Fitting a nanobody to a MarR-type helix-turn-helix protein

The site on this target, an HTH MarR-type domain-containing protein, poses a problem of mixed chemistry. A positively charged arginine and polar glutamines lie among methionine, tyrosine and proline residues, so a binder must cover greasy surface while accommodating groups that need water or a polar partner. All structures and binding effects described here come from computation, not experiment.

Target sequence: MTTQDSTPPAVNENPRRTPPQDDPTPALERFLTYRLHVLNKITDRETNRAYLSDCGIPLGEARCLAAIGRYAPLSVNDLARAANLNKGQASRSAQALVDRGLVEKALSASDGRGVVLTPTQAGMAHYQRIIALIARRNEEIFGCLDAAEQTALGGMLDRLIEHLQDREDRAGDDDS

Starting nanobody: EVQLVESGGGLVQAGGSLRLSCVASGIISSDAFLAWYRQPPGNERDWVATIRKGFTWYADSVKGRFTVSRDNAKNTLYLQMNSLEPEDTATYYCWDYDRAIWGQGTLVTVSS

Modelled complex:
């Protein structure tokens, strides 16, 4: 079985098709994982344009600056956790933000030897713009849902994230 | 529930000083991420200053003139405002990032 030869129907093609009504295997587009992928692609594209136009930085760096602004002071490892990135990605994004003058490396206040990331004065100002943009993007993306629906969706997302993080922790990101 | 109440606003001449207070009705963590914002008449709310874990950040327009601080024992956030200018006229709000709550605001008017 190969799916690589499938051609989507032409825009003008309109054959009458009976939807599969009793198929125990749902069509691809009905899987929740597929729908989440589609939603994510659409929102990331639009969000990246908004960050570039309103904040002057790409989405990946903006996510890191948001985490640094929210949780400073933090290490690169802490940044990776907070932004859901691997250590290499977090390190590169942190360095890009340092090069932009938005983040600085400082000595840890608690022990004086560790290096932590904090926003610069300009970085904190950018963080303020990023938070405002996130709030606007949330309204644009989820505004078709009423308040009760948004609350219910948030609850379902929280439960899914917690469930998957528990599985990740047990399944062996822990090499010890 | 925690509420934030600002005080210390009033009328002051240009070049003068004023100290704003923001008192929380409940315990706020010593690590709480707290800020001052201001809303000039007819304008949007602007960020002024932020404090967390001994780090402070200031908007360019107030840097060197304003100082944010906190007294954890009193659950109070302060804003010391020196060298006030007419452009500093605004309603000043405190903000708790962790709880996503605003105070009610205190009006500062700087006369020329």
């Amino acid at each position: 079985m190969t799916t690589q030869d499938s051609t989507p129907p032409a825009v003008n093609e309109n054959p009458r098709r009976t939807p599969p009504q009793d198929d125990p295997t749902p069509a691809l587009e009905r899987f929740l994982t597929y729908r989440l992928h589609v939603l994510n692609k659409i929102t990331d594209r639009e969000t990246n344009r908004a960050y570039l136009s309103d904040c002057g930085i790409p989405l990946g760096e903006a996510r890191c600056l948001a985490a640094i602004g929210r949780y400073a002071p933090l290490s690169v490892n802490d940044l990776a956790r907070a932004a859901n990135l691997n250590k290499g990605q977090a390190s590169r994004s942190a360095q890009a933000l340092v090069d932009r003058g938005l983040v600085e490396k400082a000595l840890s206040a608690s022990d004086g030897r560790g290096v932590v990331l904090t926003p610069t004065q300009a970085g904190m100002a950018h963080y303020q713009r990023i938070i405002a943009l996130i709030a606007r993007r949330n309204e644009e993306i989820f505004g078709c849902l009423d308040a009760a629906e948004q609350t219910a969706l948030g609850g379902m997302l929280d439960r899914l994230i917690e469930h998957l993080q528990d599985r990740e922790d047990r399944a062996g990101d822990d090499d010890s | 529930e925690v509420q934030l109440v600002e005080s210390g606003g009033g009328l002051v001449q240009a070049g003068g000083s004023l100290r704003l207070s923001c008192v929380a009705s409940g315990i706020i963590s010593s690590d709480a991420f707290l800020a001052w914002y201001r809303q000039p008449p007819g304008n949007e709310r602007d960020w002024v200053a932020t404090i967390r874990k001994g780090f402070t950040w200031y908007a360019d327009s107030v840097k060197g003139r304003f100082t944010v601080s906190r007294d954890n024992a009193k659950n109070t956030l302060y804003l010391q405002m020196n060298s006030l200018e007419p452009e500093d006229t605004a309603t000043y709000y405190c903000w708790d990032y962790d709880r996503a709550i605003w105070g009610q605001g205190t009006l500062v008017t700087v006369s020329s």

Residues are numbered sequentially along each chain, without an antibody numbering scheme. In the starting model, the nanobody's CDR2 lies along target Tyr71 to Pro73 and Thr118 to Met124. Phe33 in CDR1 and Asp98 in CDR3 meet target Arg70, while framework Tyr37 and Trp47 join CDR3 Tyr97 against the target helix bearing Gln128. Each mutant alters one nanobody residue in the running best, initially the starting design.

1. Mutating tyrosine 97 to tryptophan is likely detrimental to binding. This CDR3 tyrosine rests against target Tyr127 and hydrogen-bonds to Gln128. Tryptophan keeps the Tyr127 contact and reaches Ile131, but loses the bond. The larger ring may fit less comfortably despite touching new surface.

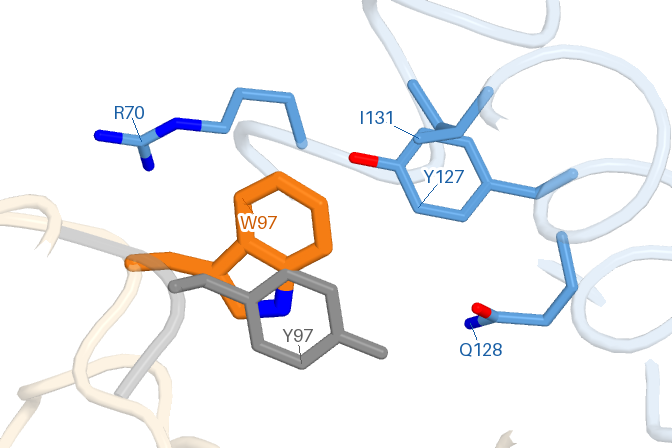
Tyrosine 97 to tryptophan near target Tyr127, Gln128 and Ile131, with the old side chain gray, the new one orange and target residues blue. Dashes in these pictures mark polar contacts in a single prediction; the text goes by what most predictions agree on, which may be fewer bonds.

2. Changing lysine 53 to tryptophan is predicted to reduce binding. The CDR2 lysine lies against target Pro73, whereas tryptophan finds no lasting contact. A flexible chain can presumably settle on the proline in a way the rigid ring cannot.

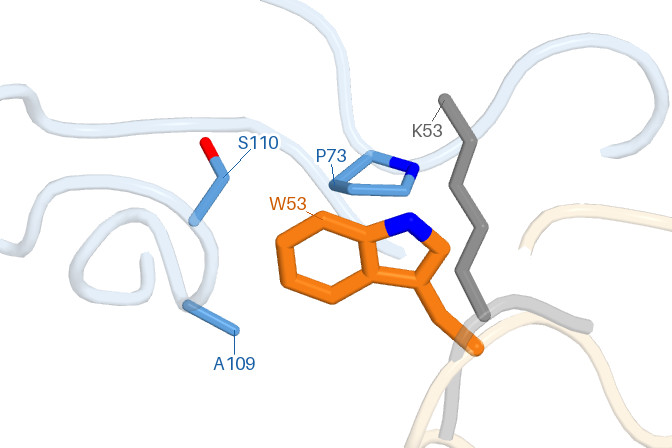
Lysine 53 to tryptophan, with target Pro73, Ala109 and Ser110.

3. With threonine 50 to aspartate, predicted binding drops sharply. This CDR2 threonine only grazes target Met124 and Gln128, and the mutant yields no reliable model of the complex. One possible cause is the cost of burying a charge with no opposite charge to meet it.

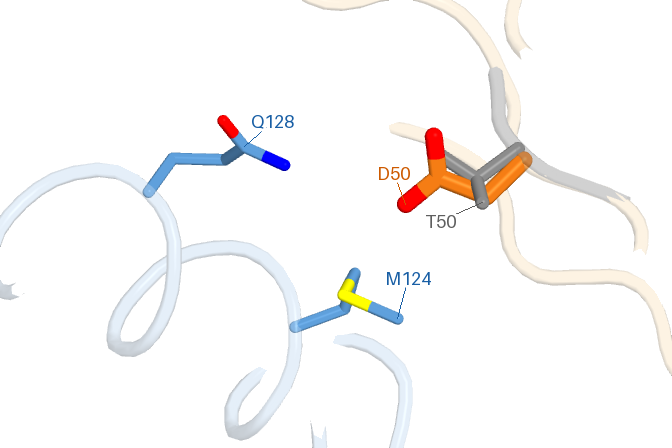
Threonine 50 to aspartate, with target Met124 and Gln128.

4. With alanine 100 mutated to glutamate, binding is presumably maintained. Neither side chain at this CDR3 position makes sustained contact with the target, so the added charge has no evident partner.

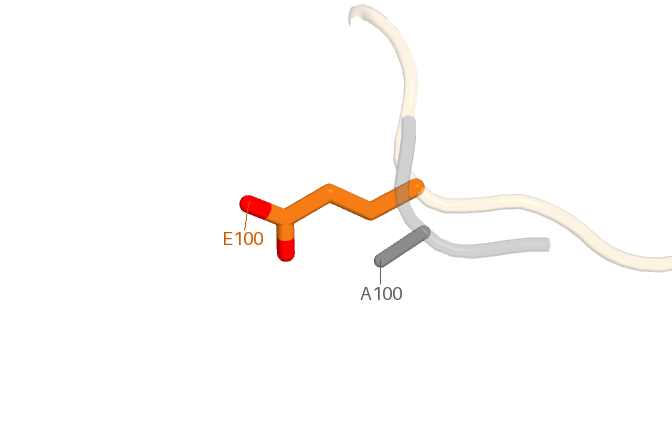
Alanine 100 to glutamate, with no target residue close enough to draw.

5. Tyrosine 97 to isoleucine likely makes the nanobody neither a tighter nor a looser binder. Isoleucine gives up the hydrogen bond to target Gln128 and only brushes Arg70 and Tyr127. That bond therefore seems dispensable, making bulk or shape the better explanation for the tryptophan result.

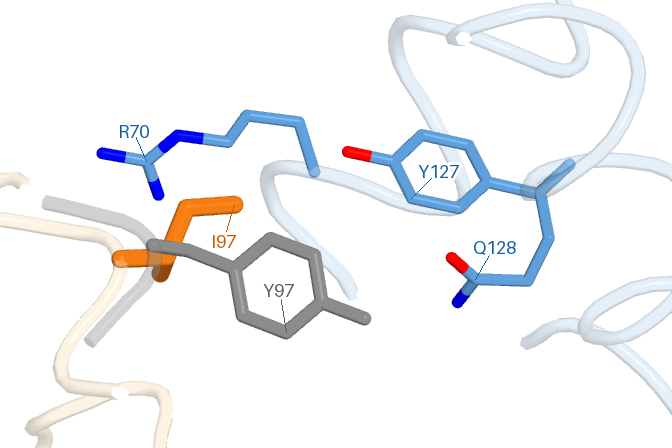
Tyrosine 97 to isoleucine, with target Arg70, Tyr127 and Gln128.

6. The arginine 52 to lysine mutant is predicted to outperform the running best. In CDR2, the arginine leans on target Tyr71 and hydrogen-bonds to the backbone of Tyr71 and Ala72. Lysine instead bonds to the backbone of Arg70 and Ala72. Both sit near the positive charge of Arg70, so the gain may come from a compact amino group fitting the backbone carbonyls better. This mutation is carried forward.

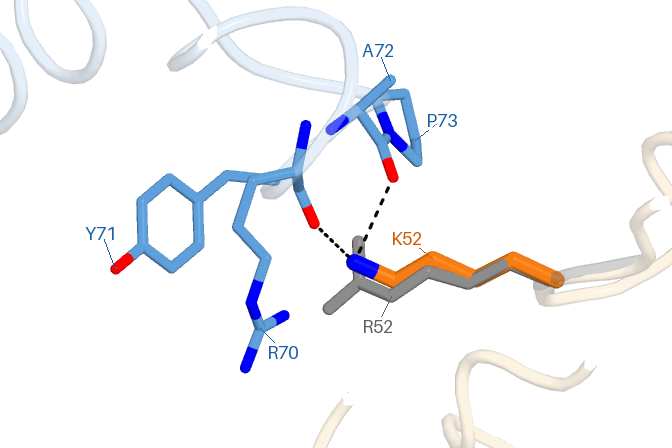
Arginine 52 to lysine, with target Arg70, Tyr71, Ala72 and Pro73.

7. Alanine 100 to leucine is likely neutral for binding. Leucine, like glutamate, forms no persistent contact from this CDR3 position. Nanobody Lys52 loses its bond to the backbone of target Arg70 in this model, without apparent cost.

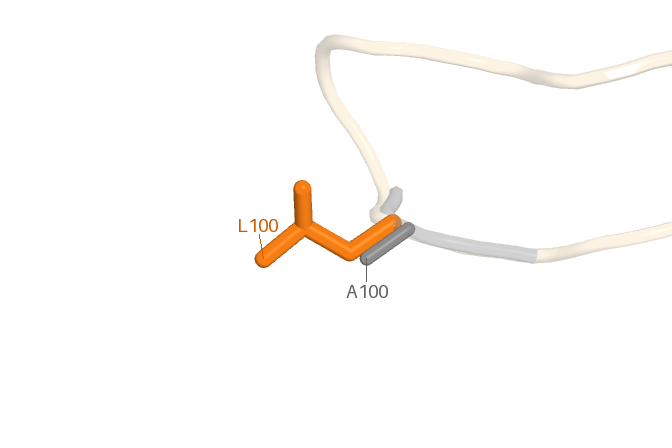
Alanine 100 to leucine, with no target residue within drawing range.

8. Changing threonine 50 to methionine lowers predicted binding. Methionine presses against target Met124 and Gln128, which threonine hardly reaches. However, nanobody Phe33 loses contact with Gly69 and Met124, and nanobody Phe55 with Pro73. The longer side chain appears to gain its contacts by displacing its neighbors.

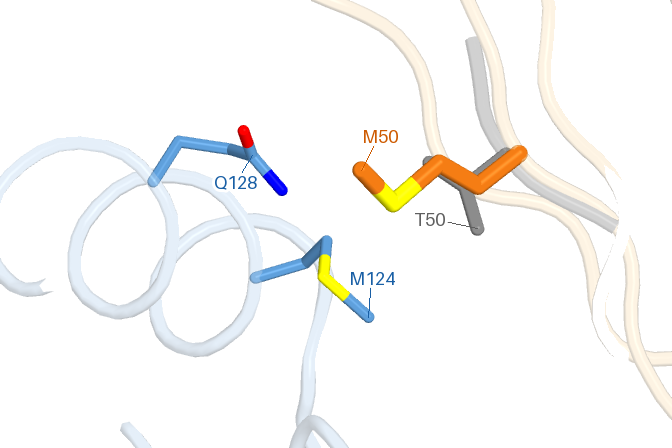
Threonine 50 to methionine, with target Met124 and Gln128.

9. With threonine 50 to tyrosine, modelled binding falls steeply. Tyrosine contacts target Met124 and Gln128 and even hydrogen-bonds to the latter. Yet nanobody Phe33 again leaves Gly69 and Met124, and nanobody Tyr97 leaves Tyr127. Taken together, the mutants here suggest a tight space that suits a small, uncharged residue.

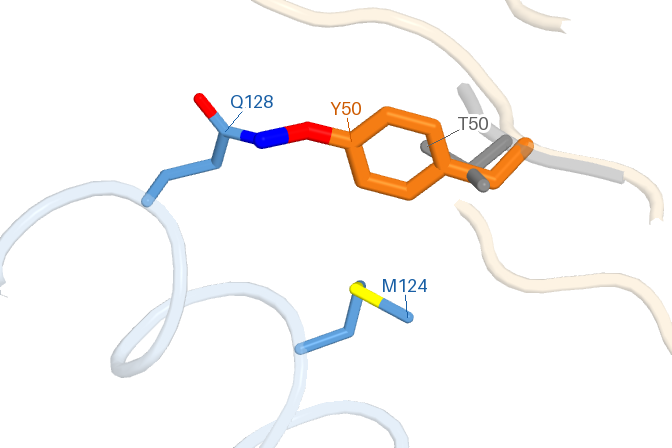
Threonine 50 to tyrosine, with target Met124 and Gln128.

10. With tryptophan 57 mutated to valine, binding is expected to be greatly reduced. This CDR2 tryptophan covers target Pro119, Gln121 and Met124 and hydrogen-bonds to the Pro119 backbone. The mutant gives no dependable bound arrangement. Valine has neither the broad ring nor its NH donor, and either loss could matter.

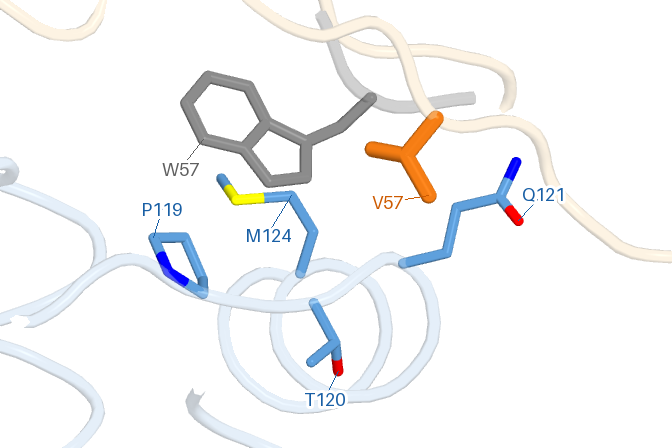
Tryptophan 57 to valine, with target Pro119, Thr120, Gln121 and Met124.

11. Lysine 52 to asparagine likely makes the nanobody a much looser binder. Lysine's bonds to the backbone of target Arg70 and Ala72 give way to glancing contact. Removing the positive charge beside Arg70 does not compensate, which suggests that reaching the backbone matters more than avoiding repulsion.

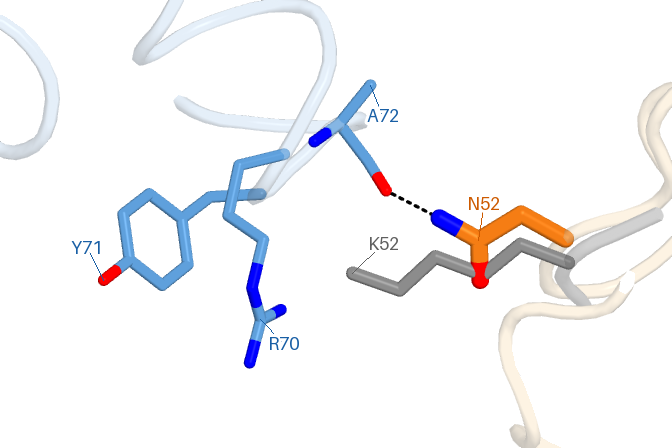
Lysine 52 to asparagine, with target Arg70, Tyr71 and Ala72.

12. The threonine 56 to arginine mutant is predicted to perform on par with the running best. This CDR2 residue hydrogen-bonds to target Gln121 through its own backbone, and arginine does the same. The side chain seems to contribute little.

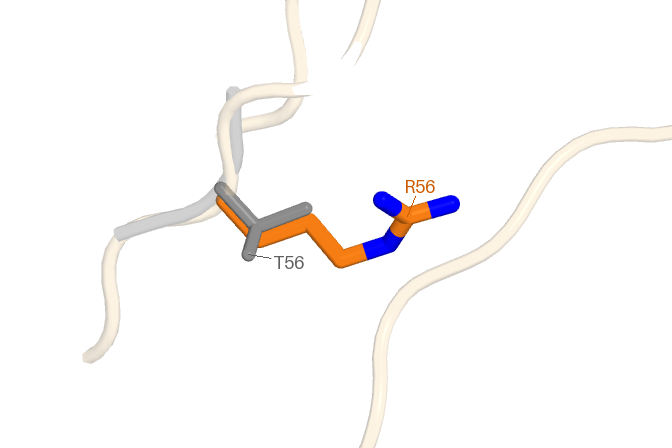
Threonine 56 to arginine, shown without target residues because none is near enough.

13. Phenylalanine 33 to methionine is likely beneficial for binding. The CDR1 phenylalanine sits against target Gly69, Arg70 and Met124. Methionine keeps the latter two and trades Gly69 for Tyr127. Its flexible, nonpolar chain may follow this uneven surface better than a flat ring. This mutation joins Lys52 in the running best.

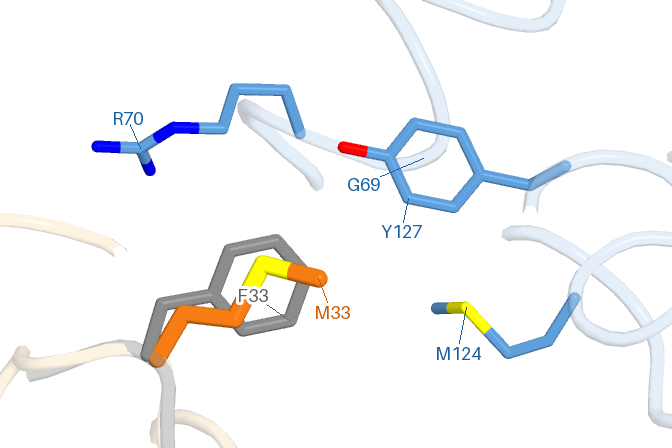
Phenylalanine 33 to methionine, with target Gly69, Arg70, Met124 and Tyr127.

14. Changing aspartate 98 to leucine is predicted to weaken binding severely. The CDR3 aspartate forms a salt bridge with target Arg70, which leucine merely skims. The arginine is probably left without a countercharge while still close to nanobody Lys52.

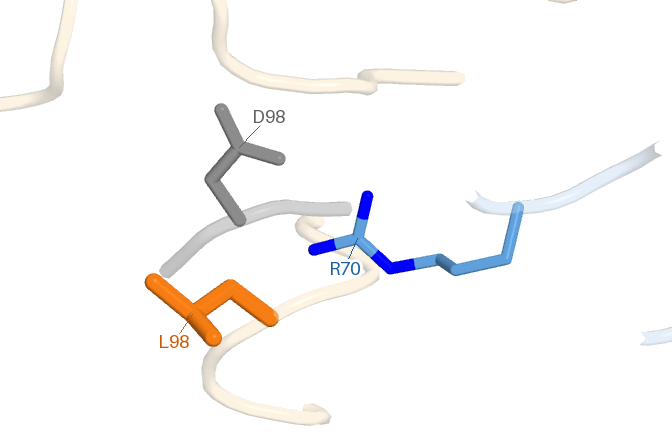
Aspartate 98 to leucine, with target Arg70.

15. With tyrosine 58 to threonine, predicted binding stays put. The backbone of this CDR2 residue keeps its hydrogen bond to target Gln121. Nanobody Met33 loses contact with Tyr127, and framework Lys63 with Gln121, so neither contact seems essential.

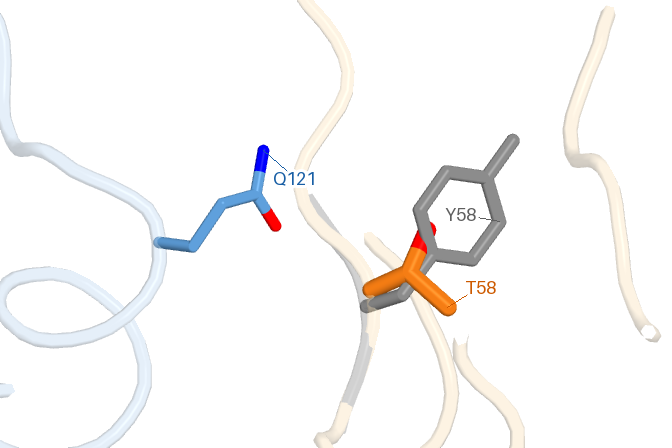
Tyrosine 58 to threonine, with target Gln121.

16. With tyrosine 58 mutated to phenylalanine, binding is presumably preserved. The backbone bond to target Gln121 survives, while nanobody Lys63 again loses its contact with that residue. As at position 56, the main chain appears to do the work.

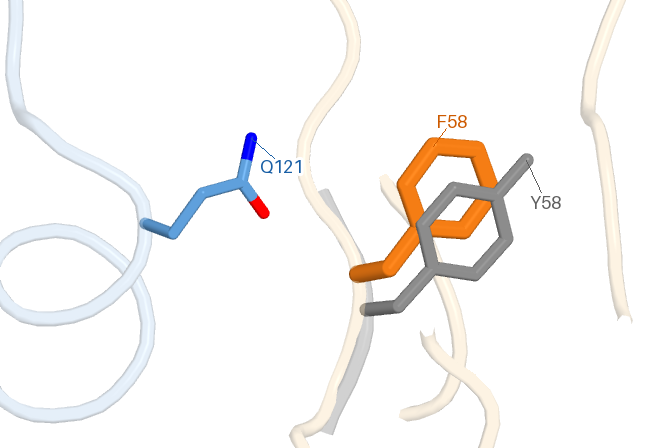
Tyrosine 58 to phenylalanine, with target Gln121.

The best design overall carries arginine 52 to lysine and phenylalanine 33 to methionine. It is predicted to bind better than the starting nanobody, with moderate confidence in the modelled interface.

Final nanobody: EVQLVESGGGLVQAGGSLRLSCVASGIISSDAMLAWYRQPPGNERDWVATIKKGFTWYADSVKGRFTVSRDNAKNTLYLQMNSLEPEDTATYYCWDYDRAIWGQGTLVTVSS

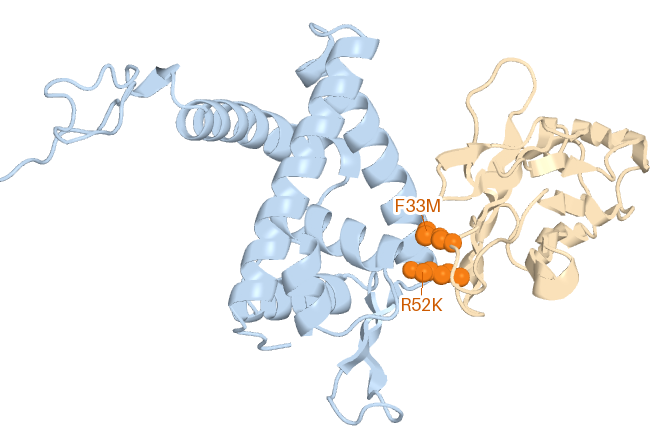
The final complex, with the target pale blue, the nanobody pale orange and the side chains that differ from the start as orange spheres.

For this target, the predictions favor a nanobody with tryptophan at 57 spanning target Pro119, Gln121 and Met124, and aspartate at 98 pairing with Arg70. Position 52 needs a donor long enough to reach the backbone of Arg70 and Ala72, with lysine the best of those tried. Flexible side chains are favored at 33, where methionine touches Arg70, Met124 and Tyr127, and at 53, where lysine is preferred to tryptophan. Framework Tyr37 and Trp47 also contact the Gln128 helix, but remain untested.

Nanobody positions 56 and 58, which bond through their backbones, tolerate the substitutions tried, as does position 100, which lies away from the target. The predictions argue against bulk or negative charge at 50, tryptophan at 53 or 97, a short side chain at 52 or 57, and losing the salt bridge at 98.